# Side-chain swaps in a nanobody against a phage head-tail joining protein

The target was a phage head-tail joining protein from Pseudovibrio, or possibly one domain of it. The site spanned several strands, a short loop and the adjoining helix. All effects were derived from computed structures and interfaces, and none from experiment.

Target sequence: MRAGWLRNKVQVEREMQTPDGAGGVSVEWQIIAAIRGELRMSKGKEVVSSGQIEASAMGTVSLRYSTVTASITEADRVVVDGIPMNIRSVRDPEGRKRRIELIVERGVAQ

Starting nanobody (VHH): EVQLVESGGGLVQAGGSLRLSCVASGILIRDSDIAWYRQPPGNERDWVATIDPDGTYYADSVKGRFTVSRDNAKNTLYLQMNSLEPEDTATYYCWDIKRNIWGQGTLVTVSS

Predicted complex (target, then binder):
């Protein structure tokens, strides 16, 4: 692992209602913060038996703990260096409030 | 009830500076995750910055020019905007992320 992998741009987005100016609301992805983090992809070395390689891949995103990053749930999503990813689980390793780990999937079917 | 009220907008020449305020009631700014957003005329809202109790985060387009700060005694969030450009013209909003509460906005116009 190279030190450059510790400097990924991670944009955290939350689906929220926003006033539309006409008395209603729209549901939109809103950026809550852009943060430096570390993405580690586990490469999909397993070929799908149908002969088609899926572009979807799993990974882990590590972010510094803060009240914003601690608020992230599986309903949120991230964009890492411009690549949208779904959040499959959220962890605070050992409850130590040092980092938030996201298990992410590079989505093609979301 | 929770309210956020922005103020401090106005007309300013390019290269100038302006400080916006977001006064909160019903919550404590010191304990809140608050974002600044802006909506240029005829365009979608853009994220500008976020502050939480642990730090601040900025969009690349404003980094180095804009600074978020707070005065906990006045329960007020500030956006100091320096080196303003015409592209910074927008209505600026503060947003309580957790509660999904927006202020009414304050207009900033940057003339060339």
């Amino acid at each position: 692992m190279r030190a450059g992998w510790l400097r990924n741009k991670v944009q955290v987005e939350r689906e929220m209602q926003t006033p539309d100016g006409a008395g209603g609301v729209s549901v939109e992805w809103q950026i809550i913060a852009a943060i430096r983090g570390e993405l580690r992809m586990s490469k999909g070395k397993e070929v799908v038996s149908s002969g088609q390689i899926e572009a979807s891949a799993m990974g882990t995103v590590s972010l510094r703990y803060s009240t914003v990053t601690a608020s992230i749930t599986e309903a949120d999503r991230v964009v890492v260096d411009g690549i949208p990813m779904n959040i499959r689980s959220v962890r605070d390793p050992e409850g130590r409030k040092r980092r938030i780990e996201l298990i992410v999937e590079r989505g093609v079917a979301q | 009830e929770v309210q956020l009220v922005e103020s401090g907008g106005g007309l300013v020449q390019a290269g100038g500076s302006l400080r916006l305020s977001c006064v909160a009631s019903g919550i404590l700014i010191r304990d809140s995750d608050i974002a600044w957003y802006r909506q240029p005329p005829g365009n979608e809202r853009d994220w500008v910055a976020t502050i939480d109790p642990d730090g601040t985060y900025y969009a690349d387009s404003v980094k180095g020019r804009f600074t978020v700060s707070r005065d906990n005694a006045k329960n007020t969030l500030y956006l100091q905007m320096n080196s303003l450009e015409p592209e910074d013209t927008a209505t600026y909003y503060c947003w309580d992320i957790k509660r999904n509460i927006w202020g009414q906005g304050t207009l900033v116009t940057v003339s060339s």

Residues were numbered sequentially along each chain, without an antibody scheme. Each round was compared with the baseline, the best design up to that point.

## The binder's CDR loops across the site

Round 1 combined T50N/D54E/Y57F/N100R. In CDR2, T50 had hydrogen-bonded to the backbone of target I32, D54 had met target S66 and T67, and Y57 had lain against target A33 and I35 while bonding to S66. In CDR3, N100 had touched target M16 and bonded to the Q17 backbone. If tested, the combination was expected to fall far behind the baseline. It had no reliable pose, and no single swap could be blamed.

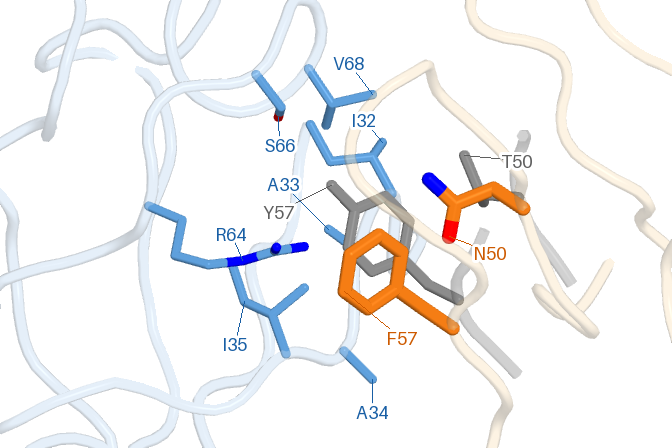
Y57F and T50N near target I32–I35 and S66, with old side chains gray, new ones orange and target residues blue. Here and below, any dashes link polar atoms that lie close in one sampled model; the text goes by what most predictions agree on, which may be fewer bonds.

Round 2 made D33R in CDR1, where the aspartate had hydrogen-bonded to T67 and rested against T67 and V68 in the target helix. Adding it was predicted to make binding much weaker. The variant could not be placed with confidence, perhaps because a long, positive side chain could not replace a short hydrogen-bond acceptor.

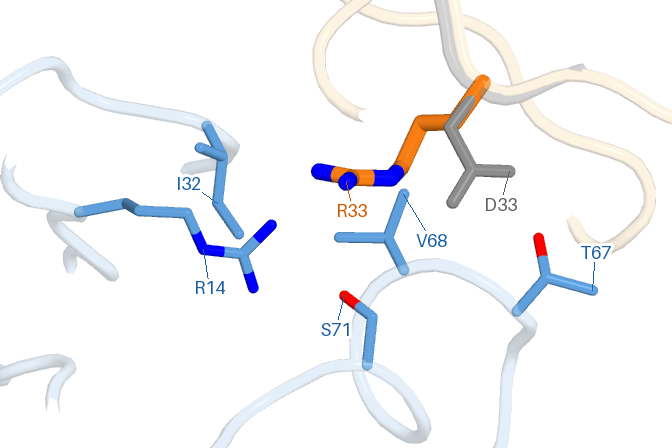
D33R overlaid on the baseline pose, near target T67, V68 and S71.

Round 3 made N100G, removing the amide beside target M16 and Q17. According to the model, this likely diminished binding greatly. Glycine only grazed Q17, binder Y37 lost its bond to target Q30, and binder Y57 left target A33. A more flexible CDR3 may have unsettled the wider interface.

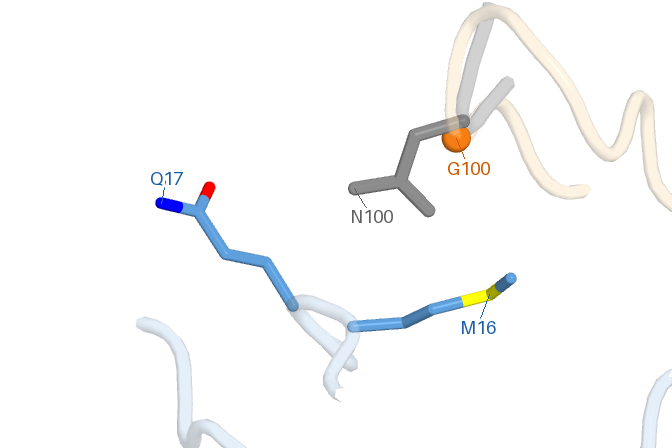
N100G beside target M16 and Q17.

## Along the target strand from I32 to I35

Round 4 made Y57P, replacing the CDR2 tyrosine that bridged target A33, I35 and S66. It was expected to finish far behind the baseline. No dependable pose emerged. Proline lacked both the broad ring and the hydroxyl, and may also have distorted the backbone.

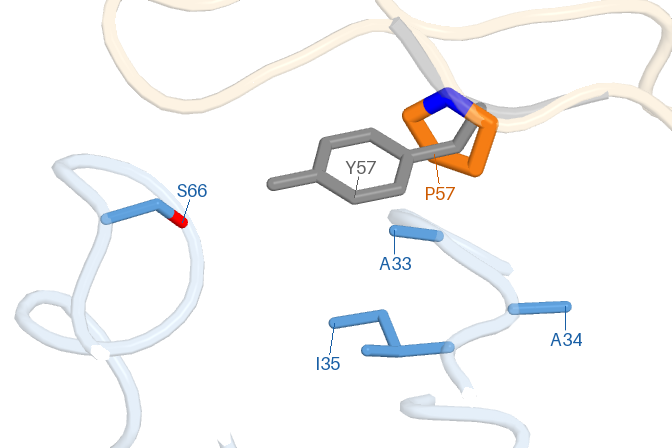
Y57P overlaid on the baseline pose, near target A33–I35 and S66.

Round 5 replaced the same bridging tyrosine through Y57K. Predicted binding became much weaker, again without a settled pose. Lysine had the reach, but a flexible, charged chain was probably a poor cover for the nonpolar target A33 and I35.

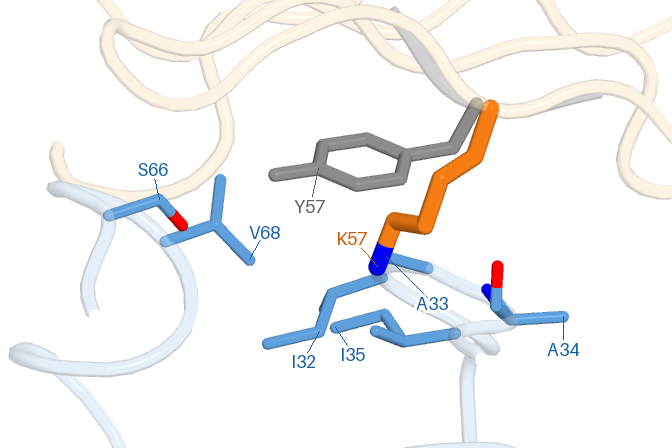
Y57K overlaid on the baseline pose, near target I32–I35, S66 and V68.

Round 6 made I97V, shortening a CDR3 side chain that had leaned on target I32. The model indicated that this likely reduced binding sharply. It gave no trustworthy placement, and one trimmed contact did not readily explain so large a loss.

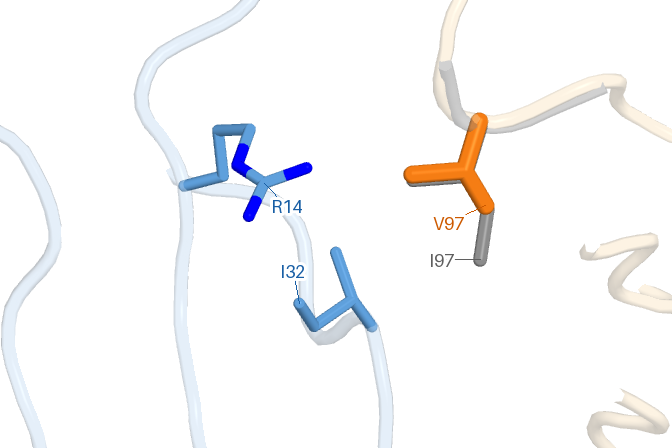
I97V overlaid on the baseline pose, near target R14 and I32.

Round 7 combined P53I/D54E/Y57I/I97L. Binder P53 had touched target T67, D54 had met S66 and T67, Y57 had bridged strand and loop, and I97 had touched target I32. The set was expected to trail the baseline by a wide margin. Its pose was unresolved. Losing the tyrosine was a plausible cause, but the swaps could not be separated.

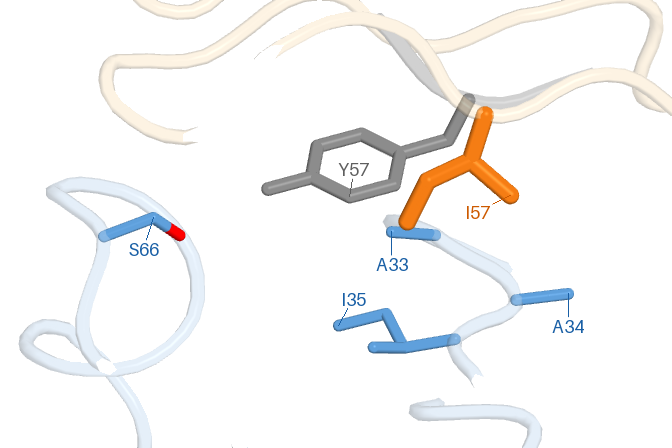
Y57I overlaid on the baseline pose, near target A33–I35 and S66.

## CDR3 beside target M16

Round 8 made W95F, where the tryptophan had contacted target M16, Q30 and I32. Adding it was predicted to tighten binding, and it entered the baseline. Phenylalanine kept only M16. In the framework, Y37 gained contact with target M16 but lost its bond to Q30, R45 formed a backbone hydrogen bond with Q30, and E44 approached the like-charged target E28. Binder N100 lost its contacts. The smaller ring may have let the framework settle closer to the target strands.

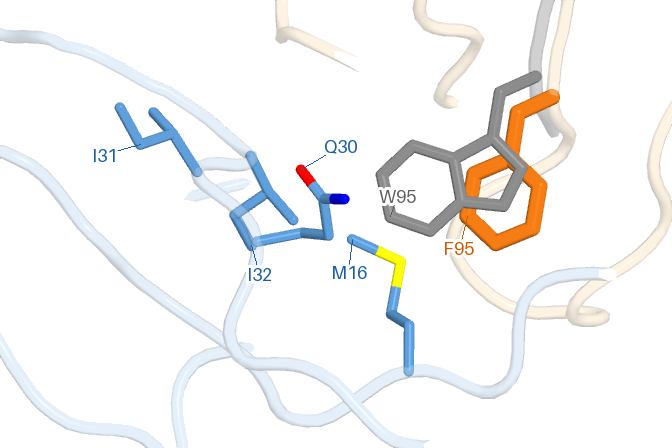
W95F among target M16, Q30, I31 and I32.

## The binder loops around the target helix

Round 9 made D52G in CDR2. The aspartate had hydrogen-bonded to target S66 and T67 and to the backbone of T67 and V68, while resting against V68. According to the model, the swap likely enhanced binding, and it was carried forward. Glycine merely brushed T67, while binder D54 gained a bond to it. The contacts explained the gain poorly, although relief of crowding between the binder's aspartates was possible.

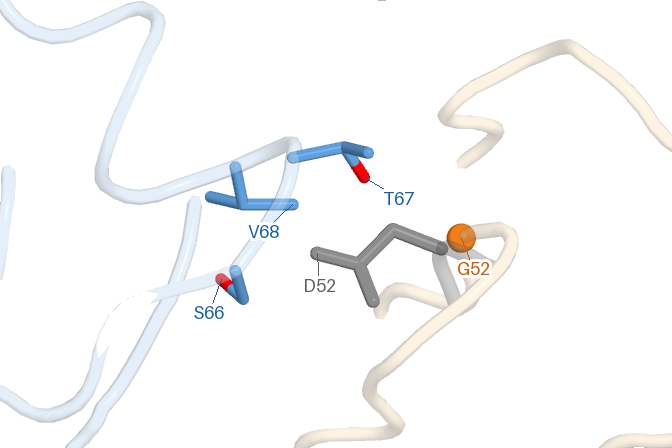
D52G beside target S66, T67 and V68.

Round 10 combined D33P/T50F/G52N/N100I. Binder D33 had held target T67 and V68, T50 had bonded to the target I32 backbone, G52 had skimmed T67, and N100 no longer had a steady partner. If tested, the variant was expected to land far behind the baseline. It could not be positioned reliably. Removing the polar groups at binder positions 33 and 50 may have contributed.

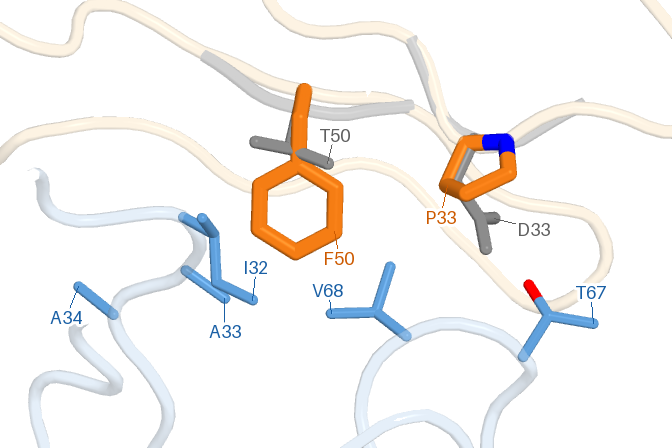
T50F and D33P overlaid on the baseline pose, near target I32–A34, T67 and V68.

Round 11 made K98G in CDR3, where the lysine had only lightly touched target T67 and S71. Adding it was predicted to weaken binding. Glycine made no lasting contact. So little was lost directly that the lysine may instead have supported the loop's shape.

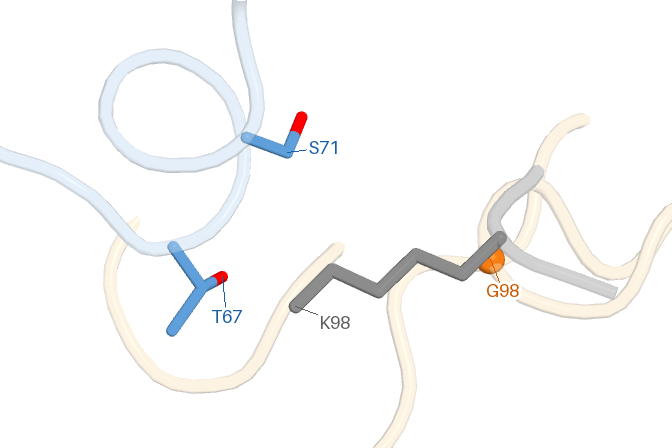
K98G near target T67 and S71.

Round 12 combined T50K/Y57F/Y58W/K98D. Binder T50 had bonded to the target I32 backbone, and Y57 had covered target A33, I35 and V68 while bonding to S66. Binder Y58 had grazed target A34, and K98 the helix. The model suggested that the set likely diminished binding severely. No credible pose was found. Both hydrogen-bonding hydroxyls were gone, but neither loss was isolated.

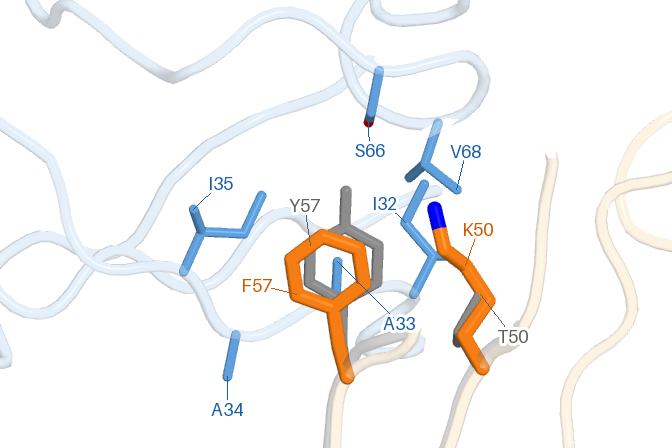
Y57F and T50K overlaid on the baseline pose, near target I32–I35, S66 and V68.

Round 13 combined G52D/P53L/D54I/G55D in CDR2. Binder G52 had skimmed target T67, P53 had rested on it, D54 had touched S66 and bonded to T67, and G55 had lacked a steady partner. The set was expected to come out ahead of the baseline, and replaced it.

The restored D52 regained its hydrogen bonds to target S66–V68, and L53 lay against T67 with a backbone bond to it. Binder I54 covered target Y65 and S66, and D55 formed a salt bridge with target R64. Binder D33 lost target V68, and I97 lost target I32. Added nonpolar contact and an acid moved toward a positive partner plausibly helped, although no swap could be credited alone.

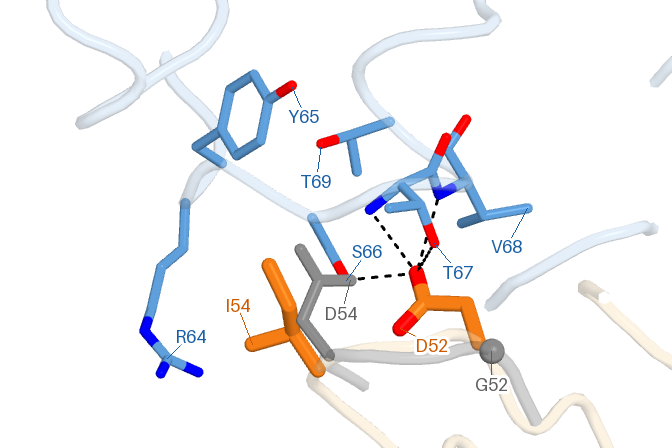
D54I and G52D beside target R64–T69.

## CDR1 and the base of CDR2

Round 14 made D33Y, where the aspartate had touched and hydrogen-bonded to target T67. Adding it was predicted to make binding far weaker. The tyrosine lay against target V68 and S71 without the T67 bond. Binder Y57 lost target V68, while I97 regained target I32. The ring's contacts apparently did not make up for the short polar link.

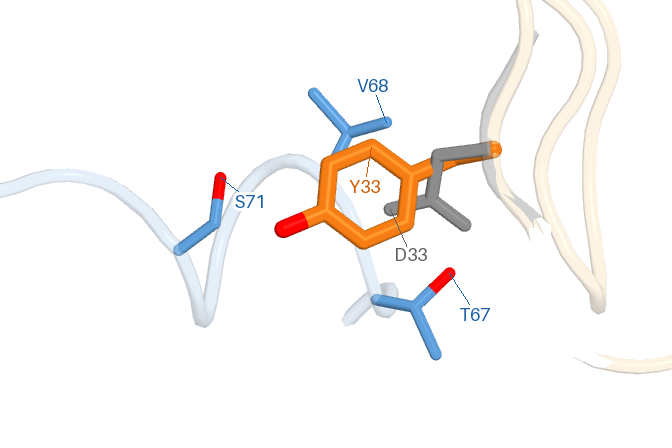
D33Y beside target T67, V68 and S71.

Round 15 made T50K alone, removing the hydroxyl bonded to the target I32 backbone. From the model, this likely impaired binding heavily. The pose was indeterminate. As asparagine and phenylalanine here had also appeared only in poorly ranked variants, the position probably suited a compact hydroxyl-bearing side chain.

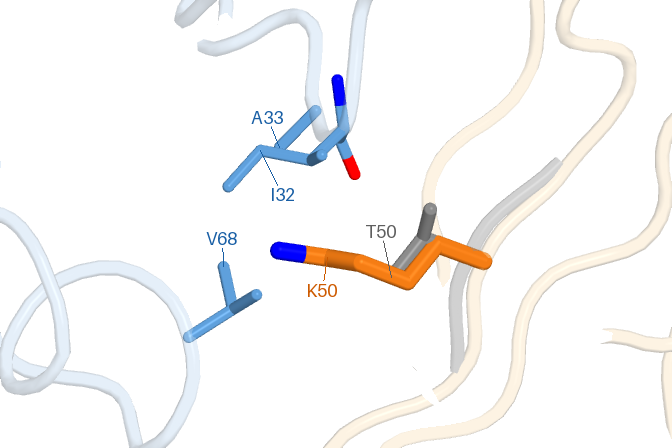
T50K overlaid on the baseline pose, near target I32, A33 and V68.

Round 16 made D33G, deleting the side chain that held target T67. It was expected to rank far behind the baseline. Glycine bonded to T67 through the backbone, but binder D52, L53 and I54 each lost an interaction with target T67 or Y65. New contacts from binder Y57 to target A34, and from I97 to target R14 and I32, did not compensate. Since both larger and smaller replacements fared badly, the aspartate probably helped seat the binder against the helix.

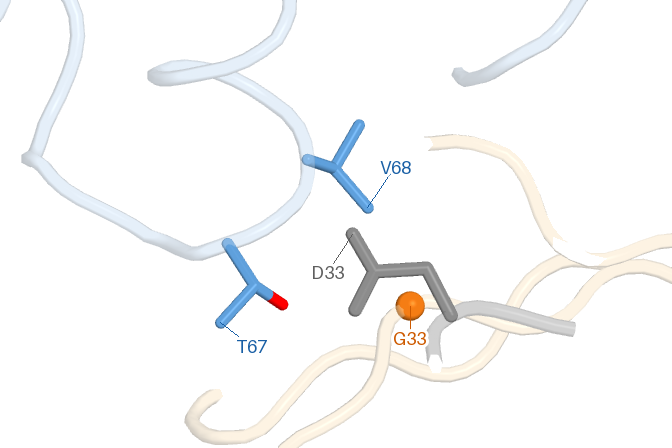
D33G beside target T67 and V68.

## The complete interface

The best design came from round 13. It carried P53L/D54I/G55D/W95F, with D52 back in place, and ranked far above the start with a confidently predicted interface.

Final nanobody: EVQLVESGGGLVQAGGSLRLSCVASGILIRDSDIAWYRQPPGNERDWVATIDLIDTYYADSVKGRFTVSRDNAKNTLYLQMNSLEPEDTATYYCFDIKRNIWGQGTLVTVSS

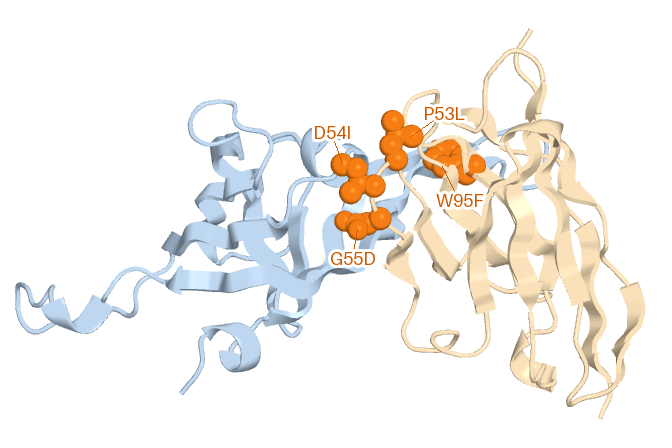
The whole final complex, with the target pale blue, the binder pale orange and side chains that differ from the start as orange spheres.

Along the target's Q30–I35 strand, the predictions favored a compact hydroxyl at binder position 50 and tyrosine at 57, whose ring covered nonpolar residues while its hydroxyl reached target S66. Framework Y37, R45 and W47 also lined this strand and W102 met target Q17–P19, though none was varied. Beside target M16, phenylalanine was preferred to tryptophan at binder position 95.

At the target's loop and helix, the predictions favored aspartate at binder position 33. They also favored, as a set, aspartate at 52, aliphatic side chains at 53 and 54, and an acid at 55 facing target R64. Glycine at 52 had been preferred in the earlier loop, so that choice may have depended on its neighbors.

The predictions argued against arginine, tyrosine or glycine at binder position 33, lysine at 50, and proline or lysine at 57. They also disfavored trimming I97 or placing glycine at 98 or 100, even though those CDR3 residues had no steady target contact in the final model.